Nanobody substitutions against a SufE family protein

The surface this nanobody covers is largely helical, with aromatic side chains set among acidic and basic ones. It belongs to a SufE family protein from a Chromatiales bacterium.

Target sequence: METLERIIETFEFFEDWEDRYRYLEELGERLSAFPEGLKTPEHLVHGCVSQVWVVAEPQPGSQPTVLRFRGDSDTPIIKGILAILLAMYDGRTPDEALALEPDELFQRLGIYEHLSPNRHVGVYAMVEKFRNLARACRRAA

Starting nanobody: DVQLQESGGGLVQAGGSLRLSCAASGSILSMILVGWWRQAPGKEREFVARILNRKYIKLADSVKGRFTISIDSAENTLALQMNRLKPEDTAVYYCFAFDGSKYWGQGTQVTVSS

This is the structural model for those sequences.
């Protein structure tokens, strides 16, 4: 998986939105396969027009406990945005994850400027899903 | 780490053609972007042509209709076909590849005489 720093550098290397859009599609295509058995209602992100699934679990043996996030989507551009979220959230403690500001990053990269209102709602729903999974893992610790 | 090696540069009369080739030590098809930049004496390096995601081609306005960029997947090479060359095309041409890291070739000289 690409590091968040490399994703940001690549995104900012491209100055126009058409190139950034194509890079988002490439990021989504490079995501690890998501098991069909995990595409369940419990893992679905509600509030998205696209189908989006996200799971999180503690990494076995980690000290302090860190989370492993995985996800998928049926829509290439949304899958690319998901890839950025996965790069932000994967490998962090629940407290670190809850301190993240993905909305600020998406604004910085011009993503929110170029998304339709329906996709804005979907992205907010995805971010809230990541935060809720981190809260759940913190409570279970 | 990807190594890039250009070939095919040289001296040609105006109106002539050259074909540049760039061999890569890693897979060109795995790159996010591959392309050609050029630098004339006393000028900044400028964009010539690139392929994004193995399919989205962009060319600089100054070379549209004259230059063609392509990938030979079997030979793992990037090519630049340059037709109807002008003295203004004289420059060192650099192969470029990007996978999150930037890779530049050493450059090949193209000289177009009037």
């Amino acid at each position: 998986m690409e590091t968040l720093e490399r994703i940001i550098e690549t995104f900012e290397f491209f100055e126009d939105w058409e190139d950034r859009y194509r890079y988002l599609e490439e990021l989504g295509e490079r995501l690890s396969a998501f098991p069909e058995g995990l595409k369940t209602p419990e893992h679905l992100v509600h509030g998205c027009v696209s189908q989006v699934w996200v799971v999180a679990e503690p990494q076995p043996g980690s000290q302090p406990t860190v989370l492993r996030f995985r996800g998928d989507s049926d829509t290439p551009i949304i899958k690319g945005i998901l890839a950025i979220l996965l790069a932000m959230y994967d490998g962090r403690t629940p407290d670190e994850a809850l301190a993240l500001e993905p909305d600020e990053l998406f604004q910085r990269l011009g993503i929110y400027e170029h998304l339709s209102p329906n996709r804005h709602v979907g992205v907010y729903a995805m971010v809230e899903k990541f935060r809720n999974l981190a809260r759940a893992c913190r409570r279970a610790a | 780490d990807v190594q890039l090696q250009e070939s095919g540069g040289g001296l040609v009369q105006a109106g002539g053609s050259l074909r540049l080739s760039c061999a890569a030590s890693g897979s060109i098809l795995s790159m996010i972007l591959v392309g050609w930049w050029r630098q004339a004496p006393g000028k900044e390096r400028e964009f010539v042509a690139r392929i994004l995601n193995r399919k989205y081609i962009k060319l600089a306005d100054s070379v549209k209709g004259r230059f063609t960029i392509s990938i030979d997947s079997a030979e793992n090479t990037l090519a630049l076909q340059m037709n109807r060359l002008k003295p203004e095309d004289t420059a060192v041409y650099y192969c470029f590849a990007f996978d999150g890291s930037k890779y530049w070739g050493q450059g090949t000289q193209v000289t177009v005489s009037s």

Numbering is sequential along each chain, without an antibody scheme. At the start, the binder's CDR1 lies against target Phe14 and Tyr23, CDR2 against Asp19, Arg22 and Glu26, and CDR3 against Arg6, Thr10 and Phe13. All structures and outcomes here come from computation, and none has been measured. Each trial makes substitutions in the reference, meaning the best nanobody so far, and is compared with it.

1. Problem: Is the Leu52Arg variant predicted to gain or lose affinity? Solution: It loses affinity. In CDR2, Leu52 rests against target Phe14, Asp19 and Arg22, whereas the arginine variant has no reliably modelled pose. Losing nonpolar contact may be the cost in this setting. The starting design remains the reference.

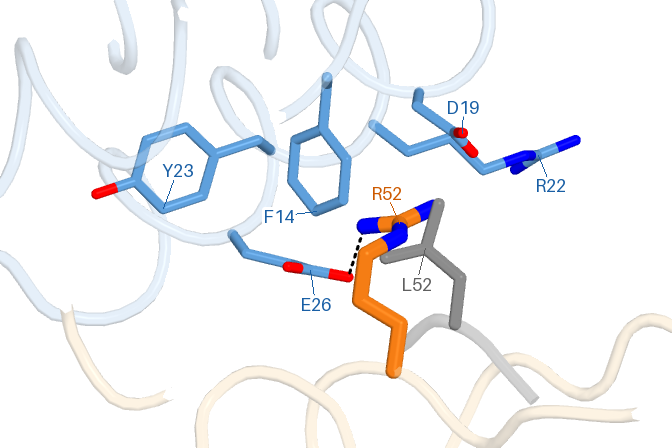
Leu52Arg near target Phe14, Asp19 and Arg22, with the old side chain gray, the new one orange and target residues blue. Each close-up shows one of several predicted models, with close polar atoms joined by dashes; the text follows the consensus of the predictions, so the two can differ.

2. Problem: Is Leu33Glu/Leu52Arg/Gly100Gln a good or bad idea for binding? Solution: Good, as predicted affinity rises, and this becomes the reference. Binder residue 33, in CDR1, moves from target Phe14 to Phe13. Arg52 still touches target Phe14 and adds a salt bridge to Asp19. In CDR3, where glycine only grazes the surface, Gln100 lies against target Arg6 and hydrogen-bonds to Glu9. The pose also shifts: the binder's Ser30 backbone trades target Arg30 for Arg6, and its Ile32 trades target Tyr23 for Thr10. The new placement may let arginine fit at 52, but this trial isolates no single substitution.

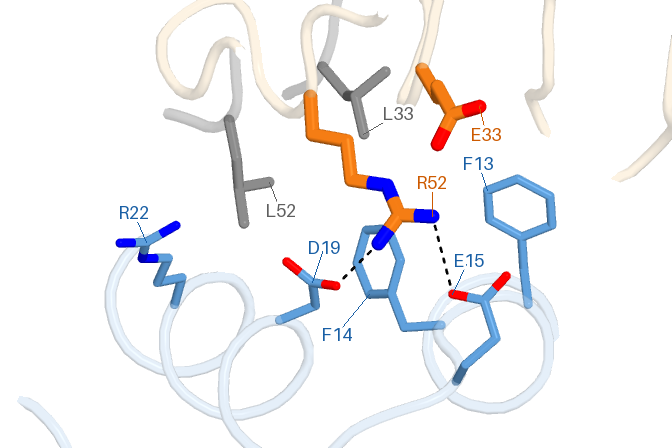
Leu52Arg and Leu33Glu with target Phe13, Phe14 and Asp19.

3. Problem: Tighter or looser binding after Arg52Leu/Asn53Phe/Gln100Gly? Solution: Neither, by prediction, so the reference stays. The salt bridge from 52 to target Asp19 and the hydrogen bond from 100 to target Glu9 disappear. Meanwhile CDR2 residue 53 extends its reach from target Glu26 to Phe14, Arg22 and Tyr23 as well. Added packing may offset the polar losses.

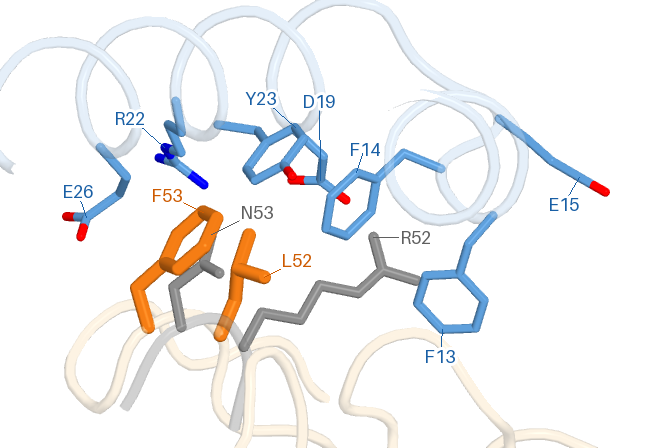
Asn53Phe and Arg52Leu with target Phe14, Asp19, Arg22 and Tyr23.

4. Problem: Does the Asp99Glu variant gain or lose affinity? Solution: It is predicted to lose a great deal. Asp99, in CDR3, forms a salt bridge with target Arg6, and with glutamate no dependable pose emerges. Since the charge is preserved, side-chain length or loop geometry probably matters.

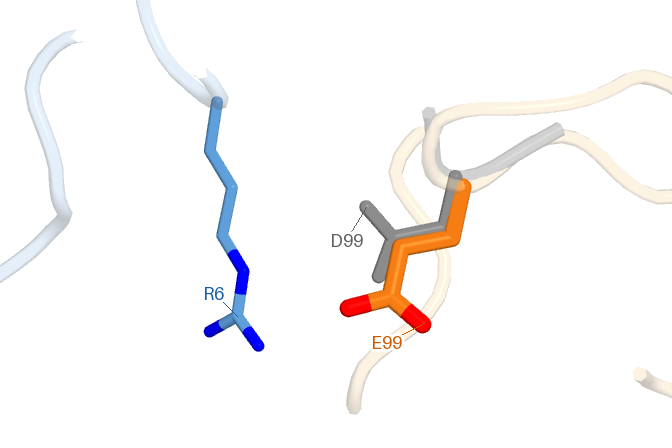
Asp99Glu beside target Arg6.

5. Problem: Is Ile32Pro/Arg50Lys/Asp99Ala good or bad for binding? Solution: Bad, with a steep drop in computed binding. In the reference, CDR1's Ile32 nestles against target Arg6, Thr10 and Phe14, while binder Arg50 and Asp99 pair with target Asp19 and Arg6, respectively. The variant cannot be placed with confidence, and the blame cannot be divided among the three.

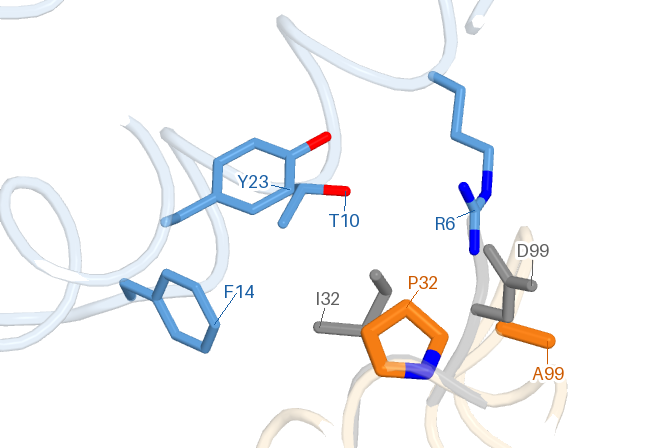
Ile32Pro and Asp99Ala laid onto the reference pose, with target Arg6, Thr10 and Phe14.

6. Problem: Tighter or looser after Tyr56Asp? Solution: Far looser, in the prediction. Tyr56, in CDR2, lies against target Arg22, and the variant's pose is uncertain. Aspartate could in principle pair with arginine, so the result suggests that the ring's reach and broad face count for more than opposite charge.

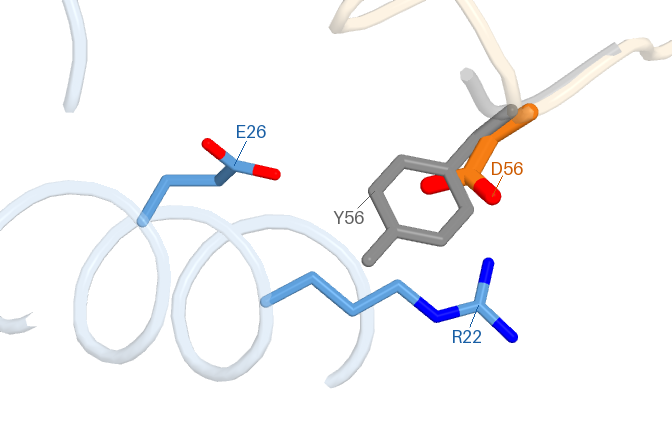
Tyr56Asp with target Arg22 and Glu26.

7. Problem: Does Glu33Met raise or lower affinity? Solution: It sharply lowers predicted affinity. Binder Glu33 touches target Phe13, but methionine yields no trustworthy placement. The contacts do not explain this, since methionine usually suits an aromatic neighbor.

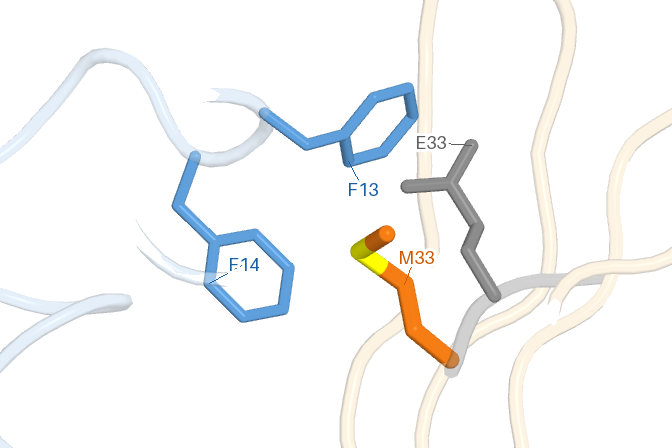
Glu33Met with target Phe13 and Phe14.

8. Problem: Is Arg52Leu/Tyr56His/Gln100Gly a good or bad idea? Solution: Bad, as modelled binding falls a long way. The replaced residues contact target Asp19, Arg22 and Glu9, among others, and the variant has no convincing pose. Two substitutions recur from trial 3, so the difference could reflect histidine at 56, the absence of phenylalanine at 53, or both.

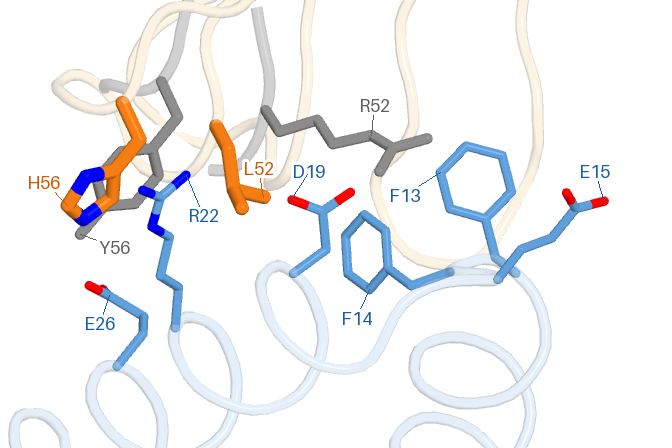
Arg52Leu and Tyr56His with target Phe14, Asp19 and Arg22.

9. Problem: Tighter or looser binding with Asp99Pro? Solution: Much looser binding is expected, and the pose is unresolved. Proline cannot form aspartate's salt bridge to target Arg6, and it also restricts the backbone. Either effect could be responsible.

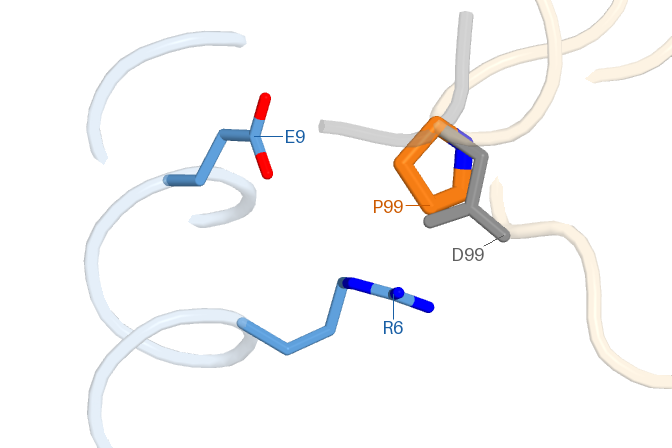
Asp99Pro with target Arg6 and Glu9.

10. Problem: Does the Phe96Val variant gain or lose affinity? Solution: It loses heavily in the computation. Phe96, in CDR3, sits against target Phe13, while valine gives no reliable complex. The short, branched side chain probably cannot replace the contact between rings.

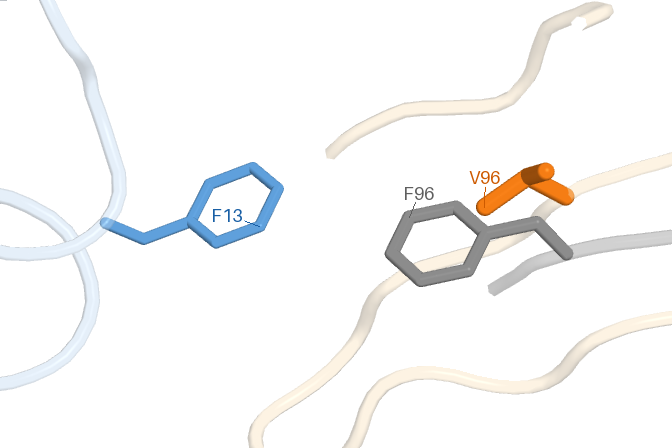
Phe96Val beside target Phe13.

11. Problem: Is Ser101Gly good or bad for binding? Solution: Good, as computed affinity rises, and the variant becomes the reference. Neither residue at this CDR3 position makes lasting contact with the target, so contacts offer no explanation. Glycine may ease the loop's conformation.

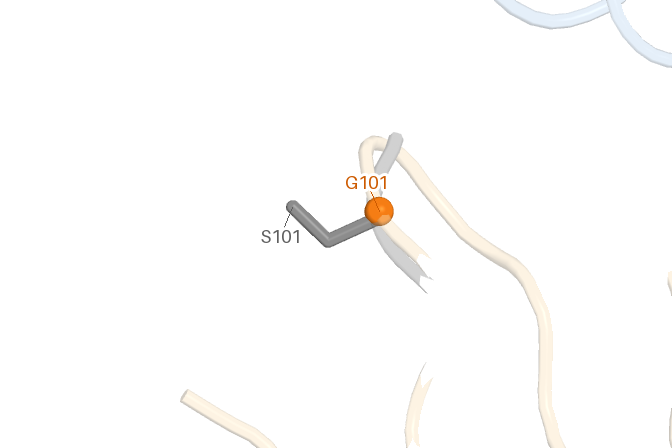
Ser101Gly, with no target residue near enough to draw.

12. Problem: Tighter or looser after Ser30Gly/Arg52Met/Phe96Ser? Solution: Far looser, as modelled. Binder residue 30 loses its backbone hydrogen bond to target Arg6, 52 its salt bridge to Asp19, and 96 its contact with Phe13. The bond from binder Gln100 to target Glu9 also goes. Met52 gains packing against target Arg22 and Tyr23, but the gains apparently fall short of the combined losses.

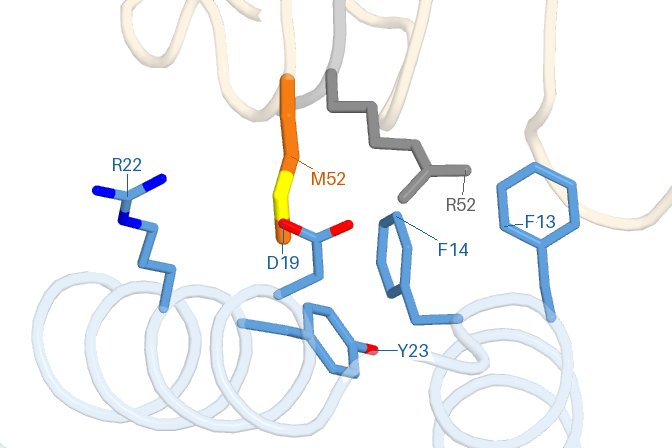
Arg52Met with target Phe14, Asp19, Arg22 and Tyr23.

13. Problem: Does Asn53Leu raise or lower affinity? Solution: It greatly raises predicted affinity, giving a new reference. Binder Asn53 only brushes target Phe14, Arg22, Tyr23 and Glu26, whereas leucine settles against the first three. Two rings and the hydrocarbon stretch of an arginine plausibly make a good seat for a nonpolar side chain.

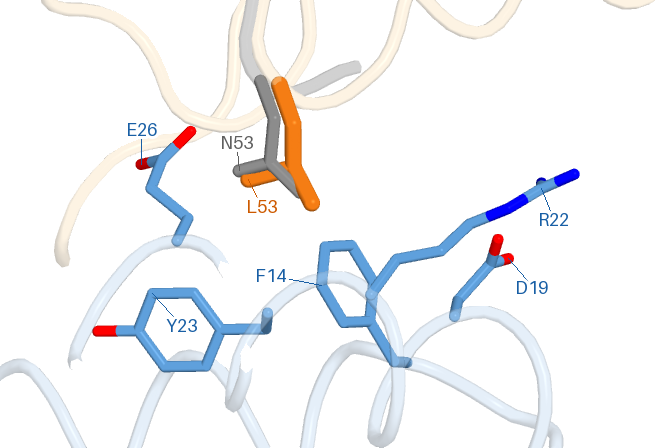
Asn53Leu with target Phe14, Arg22 and Tyr23.

14. Problem: Is Leu53Phe a good or bad idea? Solution: Bad, with a large fall in expected binding. Phenylalanine keeps leucine's partners and also reaches target Glu26, whose salt bridge passes from binder Arg54 to Lys55. These contacts do not readily explain the loss. The ring seems tolerable in trial 3, but may fit this site much less well than leucine.

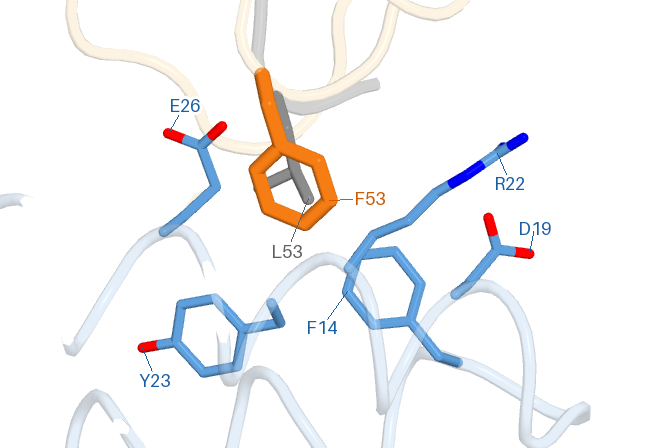
Leu53Phe with target Phe14, Arg22, Tyr23 and Glu26.

15. Problem: Tighter or looser with Ser30Arg/Glu33Gly/Tyr56Asn? Solution: The prediction is much looser, with no well-defined pose. The original residues engage target Arg6, Phe13 and Arg22, respectively. Positive charge near target Arg6 and reduced packing might both hurt, but their effects cannot be separated.

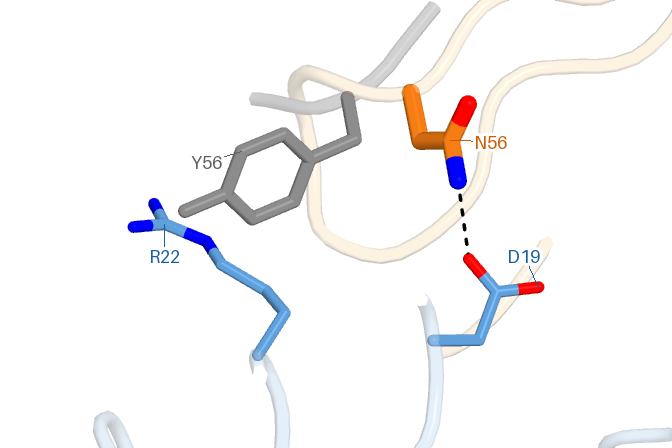
Tyr56Asn with target Asp19 and Arg22.

16. Problem: Does the Arg52Leu variant gain or lose affinity? Solution: It loses predicted affinity. Leucine still touches target Phe14 and Asp19 but forms no salt bridge, and binder Leu53 loses contact with target Phe14. Trial 1 favors leucine over arginine, so arginine's advantage seems to depend on the surrounding substitutions and the shifted pose.

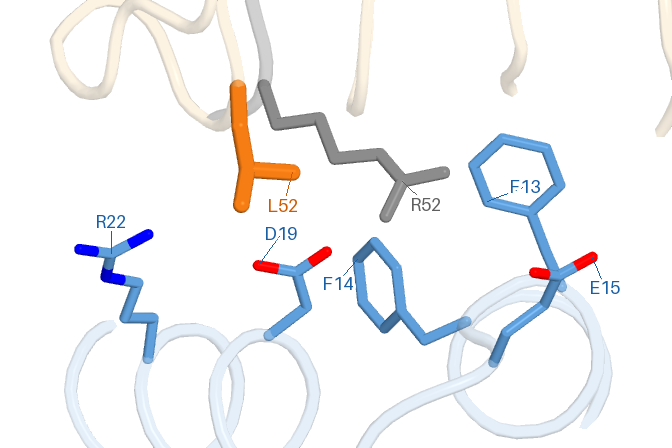
Arg52Leu with target Phe14, Asp19 and Arg22.

17. Problem: Is Arg54Lys good or bad for binding? Solution: Neither, really. Modelled binding holds about steady, and the reference stays. In CDR2, Arg54 forms a salt bridge with target Glu26 but also lies near the like charge of target Arg30. Lysine hardly reaches Glu26, so lost attraction and relieved repulsion may cancel.

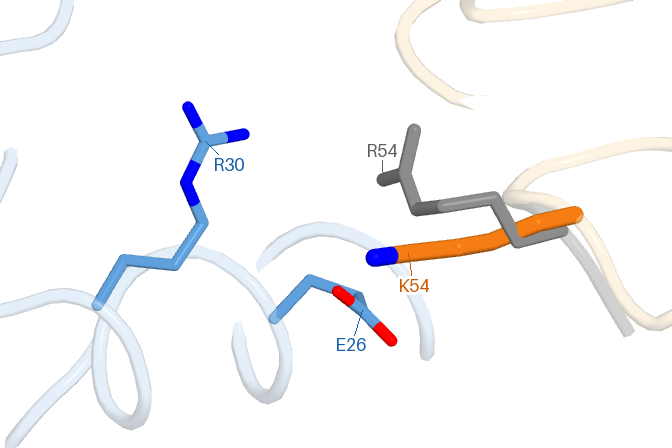
Arg54Lys with target Glu26 and Arg30.

The best design is that of trial 13. It carries Leu33Glu/Leu52Arg/Asn53Leu/Gly100Gln/Ser101Gly and is predicted to bind far better than the start, with a confidently modelled interface.

Final nanobody: DVQLQESGGGLVQAGGSLRLSCAASGSILSMIEVGWWRQAPGKEREFVARIRLRKYIKLADSVKGRFTISIDSAENTLALQMNRLKPEDTAVYYCFAFDQGKYWGQGTQVTVSS

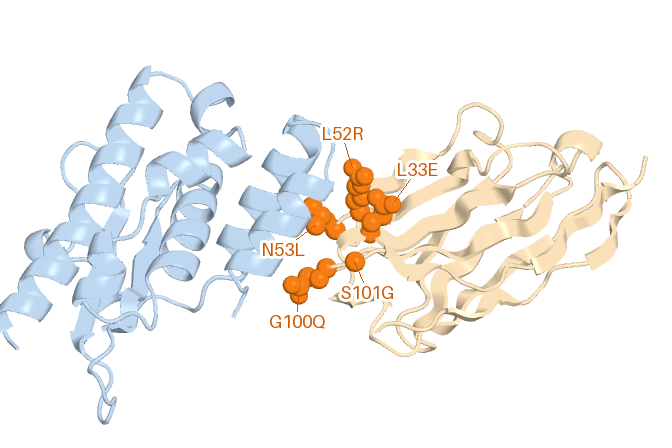
The final complex, with the target pale blue, the binder pale orange and side chains that differ from the start as orange spheres.

The predictions favor a binder that covers this target's aromatic residues. Leucine at 53 fits against target Phe14, Arg22 and Tyr23, with binder Ile32 also touching Phe14. Phenylalanine at 96 and glutamate at 33 are preferred against target Phe13, where binder Phe98 and Lys102 add contacts that no trial tests. Tyrosine at 56 supplies a ring for target Arg22.

Around that center, they favor matched polar partners: arginines at 50 and 52 for target Asp19, aspartate at 99 for target Arg6, and glutamine at 100 for target Glu9, although 50 and 100 are never varied alone. Glycine is preferred at 101, and 54 accepts arginine or lysine. They argue against enlarging 53 to phenylalanine, swapping the rings at 56 or 96 for short side chains, placing methionine at 33, or replacing aspartate at 99, even with glutamate.